Redesigning a nanobody surface to bind an RNA-binding S4 domain protein

The target is an RNA-binding S4 domain protein from Hyphomicrobiales, and the binder is a nanobody.

Target sequence: MTERQRLDKWLWFARVVKTRTLAARLVTDGHVRLNSQKVTTPAKPIGAGDILTIALETKVRVLRVVAPGLRRGGYPEAKLLFEELTEDDAAVTKIPLEP

Starting nanobody, with residues numbered sequentially along the chain: EVQLVESGGGLVQPGGSLRLSCAASGRIYNFGLLGWYRQAPGKGRELVAGISAGSGATGYADSVKGRFTISRDNAKNTLYLQMNSLRPEDTAVYYCAFELELAFGSRPFRYFYWGQGTLVTVSS

This is the structural model for those sequences.
């Protein structure tokens, strides 16, 4: 259940980008965060439950990884690899934390 | 997927105490904020107390400081809110939540996992 897959390959299989080369560039250029931390290594292993924040040219996508891909299929197959998260509008005022 | 289930609500007299519990299951991240929120009738939902999933640092709303204590049992994946010296204005539905704070760009993207809520009524 915890099978891992290269970040760049997964981005391509999930149809986040059009080519494997563009997926790698997106990562190396610092446009992807894994579990809130910037990742610049395209080969970084990811798996189910990981949260990706992806800065694309016109938008930011926040995806929870559901599964590794087997191939670059059509959009219905790709959509099964992730759940797209939407920002919660019910957010409230933060309070200061004390160690 | 994070799932949260609250318990421990009920009816209590002013000055009394209650302890709320929140059982967490699924993928439990080591970043973000575990918190208790409350919503009184006709009012917005407000944060009451929080504990950082990473550092364990705690914080409280001014209205409850010194009366409420948040704590966490990592072995049981359970979050607690000890409520002492309860007042009628503490009457609300209390929600457990796990906030993922995902920074990108100039502001955080905030995503919450919410429990179903547990009712606390403070009345004579």
């Amino acid at each position: 259940m915890t099978e891992r897959q290269r970040l760049d390959k997964w981005l391509w299989f999930a149809r986040v980008v059009k080519t494997r080369t563009l997926a790698a560039r997106l990562v190396t250029d610092g446009h992807v965060r894994l579990n809130s931390q910037k990742v610049t290594t395209p080969a970084k292993p990811i798996g189910a439950g990981d949260i990706l924040t992806i800065a694309l040219e016109t938008k930011v996508r926040v995806l929870r990884v559901v599964a590794p891909g087997l191939r670059r299929g059509g959009y219905p197959e790709a959509k099964l690899l992730f759940e797209e998260l939407t920002e919660d509008d019910a957010a409230v005022t933060k309070i200061p934390l004390e160690p | 997927e994070v799932q949260l289930v609250e318990s421990g609500g009920g009816l209590v007299q002013p000055g009394g105490s209650l302890r709320l519990s929140c059982a967490a299951s699924g993928r439990i991240y080591n970043f973000g904020l575990l918190g208790w929120y409350r919503q009184a009738p006709g009012k917005g939902r407000e944060l009451v107390a929080g504990i950082s999933a990473g550092s364990g640092a705690t914080g409280y709303a001014d209205s409850v400081k010194g009366r409420f204590t948040i704590s966490r049992d990592n072995a049981k994946n359970t979050l607690y809110l000890q409520m002492n010296s309860l007042r009628p204005e503490d009457t609300a539905v209390y929600y457990c939540a796990f906030e993922l704070e995902l920074a990108f760009g100039s502001r955080p993207f905030r995503y919450f996992y919410w429990g179903q809520g547990t009712l606390v009524t403070v009345s004579s």

Every structure, contact and outcome described here is computed, and none has been measured in an experiment.

The first design makes two neighboring edits in CDR3 of the starting nanobody, F109->Y/R110->N. It ranks far lower than the starting nanobody, which therefore remains the running best. In that running best, binder F109 packs against target V62, L85, T86 and E87. Binder R110 packs on target A91, and its backbone hydrogen-bonds with the backbone of D88. The variant has no reliably modelled placement on the target, so its new contacts can't be read. Tyrosine adds a polar hydroxyl to a largely greasy contact, and asparagine is shorter than arginine, so either edit may contribute; the pair doesn't show which matters more.

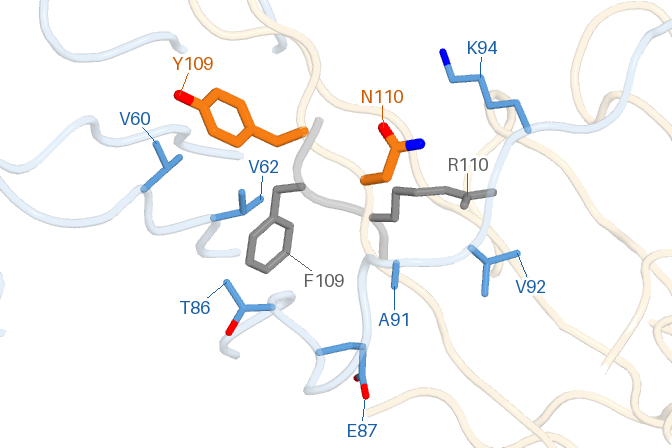
F109->Y/R110->N on the binder, with the old side chains in gray, the new ones in orange, and target residues including V62, T86, E87 and A91 in blue. Only one of the repeated predictions is pictured each time, with dashes for its possible hydrogen bonds; a bond that most other predictions lack is treated as absent in the text.

The next design changes CDR1 and CDR3 together, R27->H/F112->N. The pair is predicted to be severely damaging, and the running best is unchanged. Binder R27 uses its side chain twice, in a hydrogen bond to the backbone of target G49 and a salt bridge with target D50. Binder F112 packs on target D88 and A91. Again the model gives no trustworthy arrangement for the variant. A plausible reason is that histidine is shorter than arginine and usually carries little positive charge, which suits D50 less well. Losing the ring of F112 could matter just as much, and this design can't separate the two.

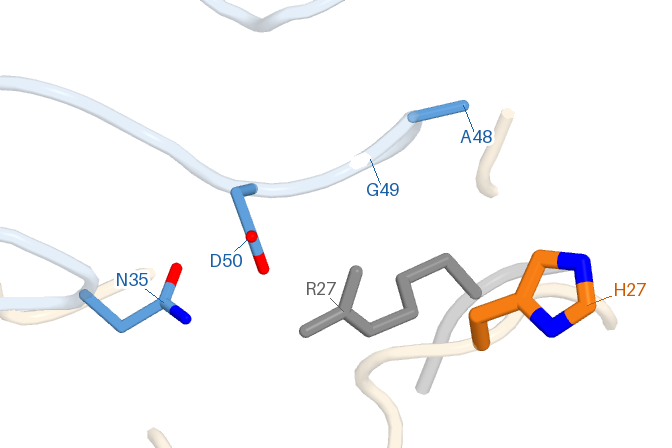
R27->H on the binder, near target N35, A48, G49 and D50.

A single CDR3 edit follows, L100->Q. The modelled interaction gets much weaker, and the edit is not kept. In the running best, binder L100 packs on target I51, a contact between two hydrophobic side chains. With glutamine there, the model no longer settles on a dependable interface. Since this edit stands alone, the predicted loss belongs to it. The likely reason is polarity: glutamine's amide prefers water or a hydrogen-bonding partner, and I51's side chain offers neither.

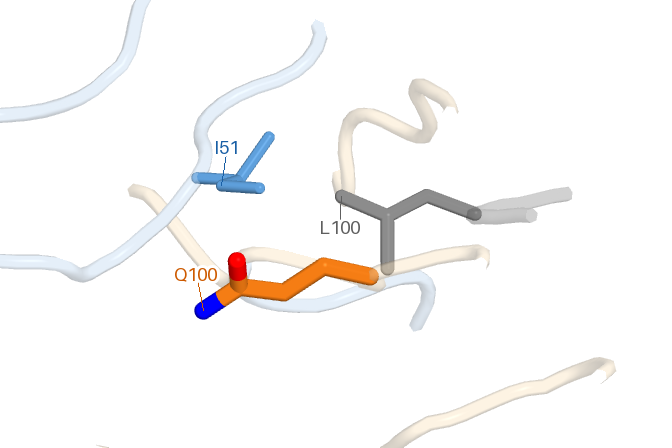
L100->Q on the binder, beside target I51.

The same position is changed again, this time alongside another CDR3 residue, in L100->K/Y111->M. This design also ranks far below the running best, which stays as it was. Binder L100 has its contact with target I51, while binder Y111 packs on target L85. No confident binding arrangement is available for comparison. Lysine would bring a charge to the hydrophobic contact at I51, which fits the result for glutamine. Methionine is still hydrophobic but lacks tyrosine's aromatic ring, and its share of the predicted loss remains unknown.

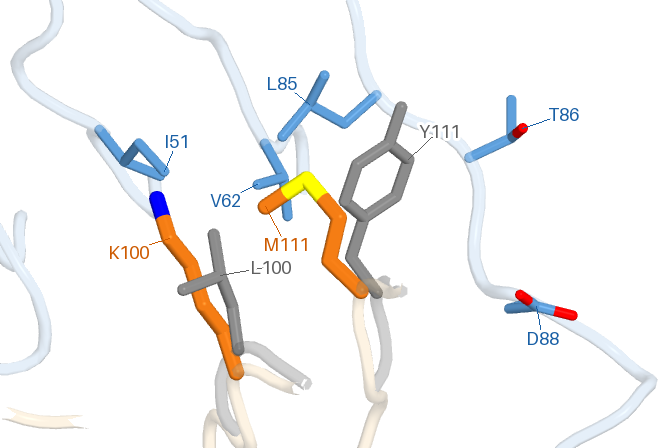
L100->K/Y111->M on the binder, with target residues including I51, V62, L85 and T86.

Three loops change at once in the next design, R27->L/S52->F/A103->E. A large predicted loss follows, and none of the three edits is carried forward. Binder R27 again gives up its place beside target G49 and D50. The other two residues start with little to lose: S52 in CDR2 only grazes target L97, and A103 in CDR3 lightly touches target R33 and S36. The variant's placement is too uncertain to interpret. Leucine can't form a salt bridge with D50, so the edit at 27 is a reasonable suspect, but the other two can't be cleared.

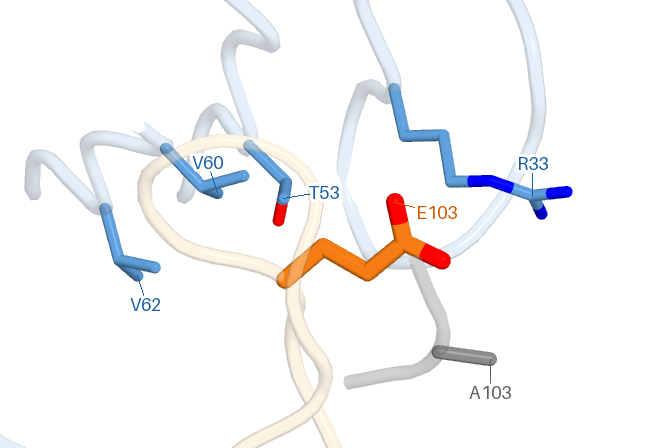
A103->E on the binder, with target R33, T53, V60 and V62.

Another triple edit spans CDR2 and CDR3, A57->G/E99->I/A103->P. This design ranks higher, and all three edits enter the running best. The clearest local change is at 103, where proline packs on target R33 and S36 instead of just brushing them, perhaps because it is larger than alanine. Meanwhile G57 keeps only a faint contact with target L97, and residue 99 has no steady target contact before or after. Some contacts elsewhere disappear, including the salt bridge between binder E101 and target K94. The net prediction is still favorable, but it can't be assigned to any one of the three edits.

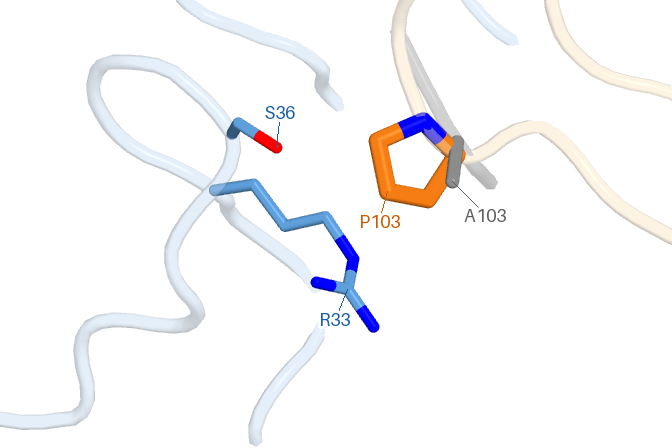
A103->P on the binder, next to target R33 and S36.

Next come two tyrosine replacements, Y29->F in CDR1 and Y111->R in CDR3, made together as Y29->F/Y111->R. The combination is predicted to be strongly damaging, so both tyrosines stay. Phenylalanine at 29 still packs on target I51 and now reaches N35, but without the hydroxyl it loses the side-chain hydrogen bond to the backbone of target G49. Arginine at 111 gains a salt bridge with target E83 and keeps its packing on L85, while contact with T86 goes. The new charge pair evidently doesn't rescue the design. The missing hydroxyl at 29 may be part of the reason, though the aromatic ring lost at 111 is an equally open possibility.

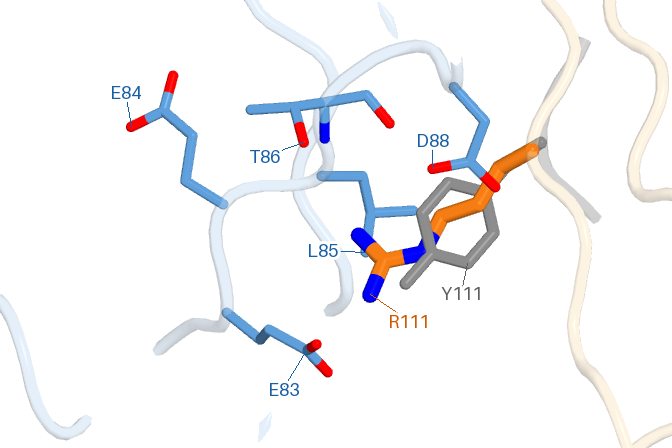
Y111->R on the binder, with target E83, E84, L85, T86 and D88.

The following design pairs a subtle edit in CDR1 with a bold one in CDR2, L33->I/S52->R. It is predicted to be advantageous, and both edits are carried forward. Isoleucine at 33 packs on target L97 just as leucine did. The larger change is at 52, where serine made only slight contact. Arginine packs on target L97 and P99, and its side chain hydrogen-bonds to the backbone of target E98. Arginine's length and its hydrogen-bonding end probably help it reach this loop. The contacts point toward residue 52, but the two edits were never tested apart.

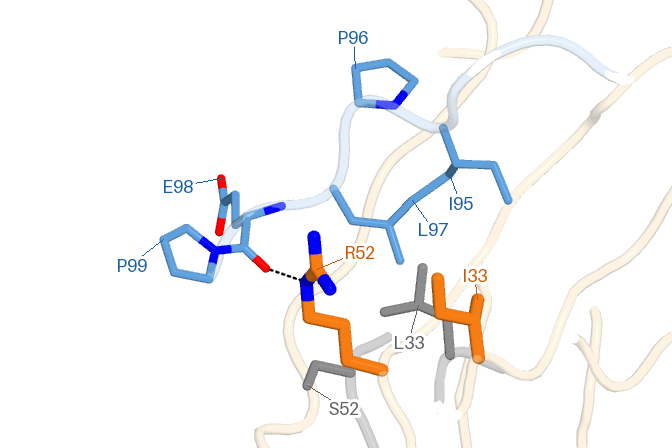
L33->I/S52->R on the binder, around target I95, L97, E98 and P99.

A single edit now revisits CDR3, P103->E. It is predicted to be tolerated, ranking about level with the running best, which keeps its proline. Proline packs on target R33 and S36. Glutamate gives up the contact with S36 but still packs on R33 and adds a salt bridge with it. Opposite charges probably make up for the packing that is lost. This also makes glutamate at 103 a less obvious suspect in the earlier triple edit, although the rest of the binder was different then.

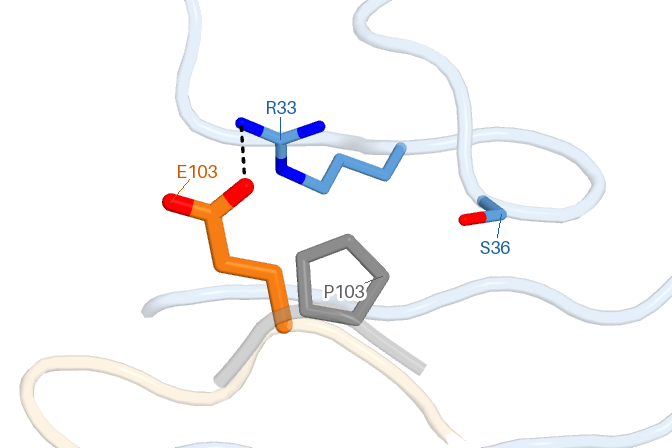
P103->E on the binder, beside target R33 and S36.

Position 29 in CDR1 changes on its own next, Y29->N. The modelled interaction gets weaker, and tyrosine remains in the running best. Asparagine still hydrogen-bonds to the backbone of target G49 and gains a hydrogen bond to target R64. What it gives up is tyrosine's packing on G49 and I51. Nearby, binder F31 loses its contact with target S36, and the hydrogen bond from binder W114 to target D88 also goes. The likely lesson is that polar contacts alone don't replace the broad aromatic side chain next to I51.

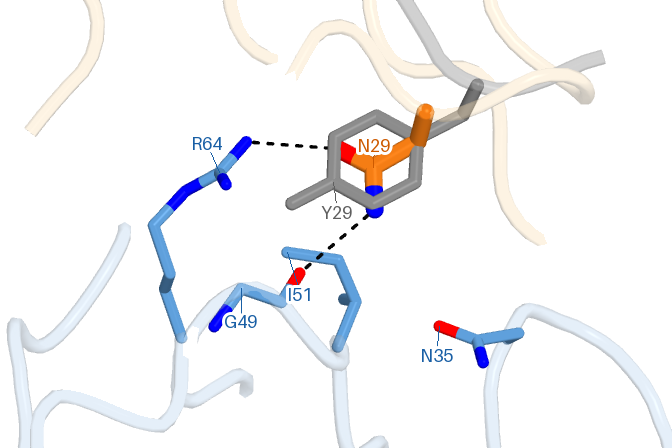
Y29->N on the binder, near target N35, G49, I51 and R64.

The next design makes one edit in CDR2, T58->N. The prediction barely moves, and the running best stands. Binder T58 meets the target through its backbone, which hydrogen-bonds with the backbone of target E98. In the variant that bond is gone, and asparagine makes only light contact with target P96, L97 and E98. Binder I33, however, now packs on target I95 as well. That added hydrophobic contact may offset the lost bond, which would explain a result with no clear direction.

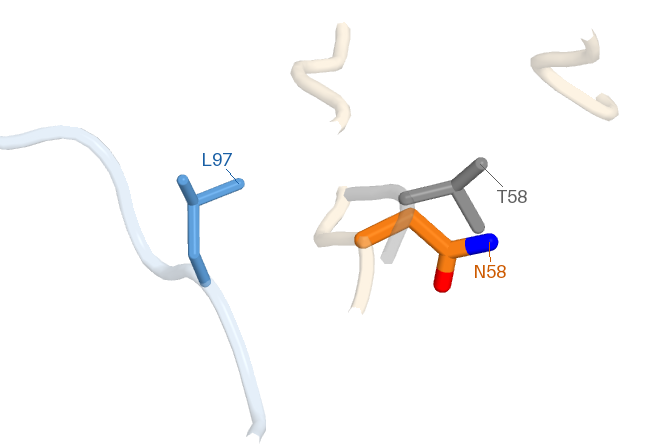
T58->N on the binder, close to target L97.

Two CDR3 residues change together in L102->I/R107->F. This design ranks lower, and neither edit is kept. Binder L102 packs on target S36 and I51; isoleucine, despite being just as hydrophobic, only skims S36, I51, T53 and V62. Binder R107 forms a salt bridge with target E87, while phenylalanine finds no steady partner on the target. Losing the charge pair is a plausible cause, since phenylalanine has no charge to offer E87. The looser fit at 102 may add to it.

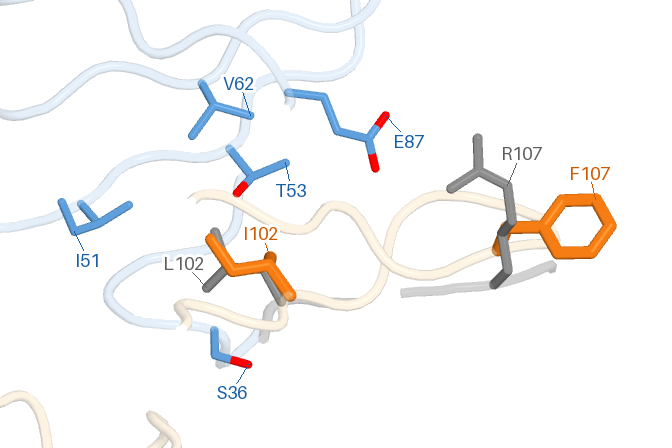
L102->I/R107->F on the binder, with target S36, I51, T53, V62 and E87.

The same two positions are tried with different side chains, L102->F/R107->L. The predicted loss is large this time, and the running best again keeps L102 and R107. Phenylalanine at 102 packs on target I51 and V62 but leaves S36. Leucine at 107, like phenylalanine before it, has no steady target contact, and the salt bridge with E87 is lost again. The disturbance spreads: binder P103 loses S36, and binder F109 loses L85. The bulkier ring at 102 may be pushing its neighbors out of place, but the shared loss of charge at 107 prevents a clean assignment.

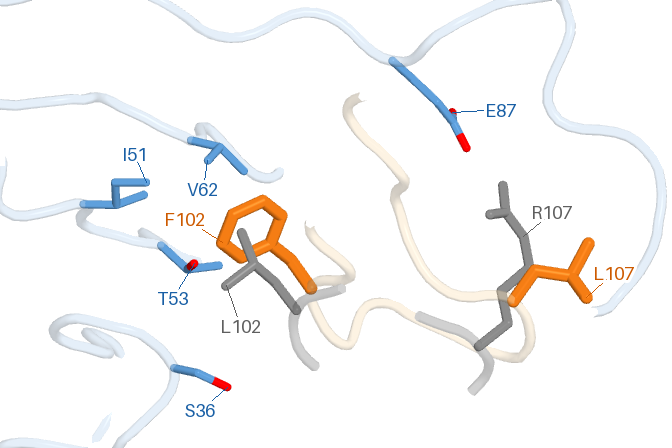
L102->F/R107->L on the binder, with target S36, I51, T53, V62 and E87.

A small CDR2 edit comes next, A53->T. The modelled interaction gets stronger, and threonine joins the running best. Neither alanine nor threonine at 53 has a steady contact with the target. Elsewhere, binder L102 begins to pack on target V62, while binder Y29 loses its packing on G49 and the backbone bond between binder R110 and target D88 disappears. These shifts don't add up to a clear explanation. The edit acts alone, so the predicted gain is its own, but the contacts don't say why.

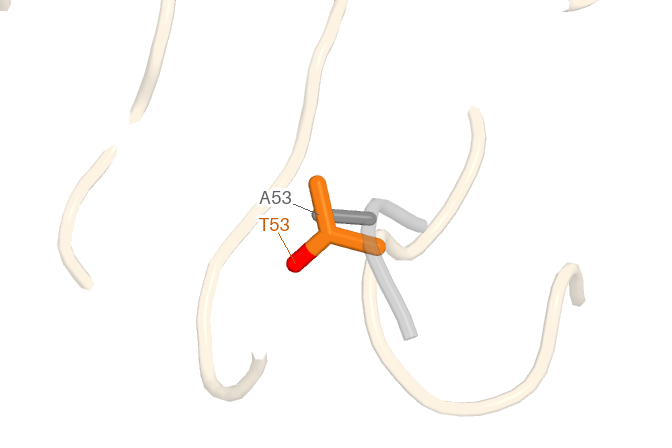
A53->T on the binder, at a site where no target residue is close enough to be drawn.

Y29->N is now tried again, this time with T53 in place. It ranks far lower than the running best, and tyrosine stays. Here Y29 hydrogen-bonds to the backbone of target G49 and packs on I51. Asparagine holds neither contact firmly and only touches N35, G49 and I51 in passing. The hydrogen bond to R64 seen in the earlier version doesn't appear. Binder R27 also loses its side-chain bond to the backbone of G49. As before, asparagine is probably too small and polar to fill tyrosine's role beside I51.

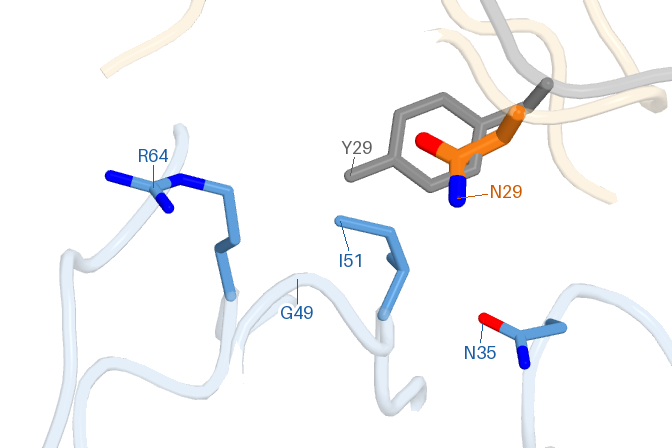
Y29->N on the binder carrying T53, near target N35, G49, I51 and R64.

Another CDR1 aromatic is changed alone, F31->L. A large predicted loss results, and phenylalanine is retained. Binder F31 packs on target N35 and S36. Leucine keeps the contact with N35 but loses the one with S36. Both side chains are hydrophobic, so greasiness alone isn't enough here. The likely difference is the flat, wider aromatic ring, which leucine can't reproduce.

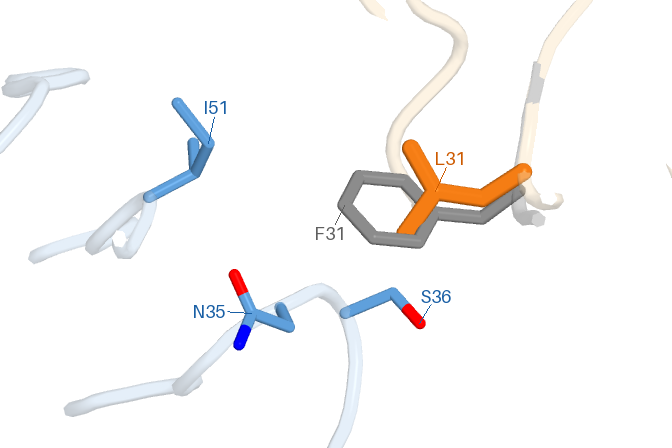
F31->L on the binder, with target N35, S36 and I51.

The best design overall is therefore the one carrying A57->G, E99->I, A103->P, L33->I, S52->R and A53->T, and it ranks far higher than the starting nanobody in the predictions.

Best nanobody sequence: EVQLVESGGGLVQPGGSLRLSCAASGRIYNFGILGWYRQAPGKGRELVAGIRTGSGGTGYADSVKGRFTISRDNAKNTLYLQMNSLRPEDTAVYYCAFILELPFGSRPFRYFYWGQGTLVTVSS

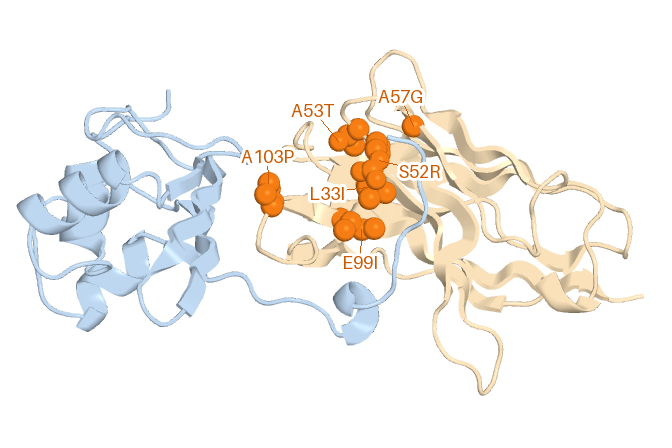
The whole complex, with the target in pale blue, the binder in pale orange, and the side chains that differ from the start shown as orange spheres.

For this target, the predictions favor a binder that places hydrophobic and aromatic side chains around target I51 and its neighbors. Position 100 wants a hydrophobic residue such as leucine: glutamine alone is predicted to be very costly, and lysine did no better in a pair. Position 29 favors tyrosine, which combines a ring beside I51 with a hydrogen bond to G49; asparagine lost ground both times. Position 31 favors phenylalanine over leucine.

Charge matters where the target offers a partner. Arginine at 27 faces D50, and arginine at 107 faces E87. Every replacement tried at either position ranked lower, but always alongside other edits, so keeping both arginines is cautious advice, not a proven need. The same doubt covers leucine at 102 and the cluster F109, R110, Y111 and F112, which meets the target around L85 to A91. At 111, even a new salt bridge with E83 came with a large predicted loss.

Some positions leave more room. At 103, proline and glutamate rank about equally, one by packing on R33 and S36, the other by pairing its charge with R33. At 58, asparagine is tolerated. A long arginine at 52 appears well suited to the loop at L97 to P99, though it arrived together with isoleucine at 33. Threonine at 53 is predicted to help for reasons the contacts don't reveal.

What to avoid, then, is putting polar or charged side chains against I51, trading the CDR1 aromatics for smaller residues, and giving up the arginines that face acidic target residues.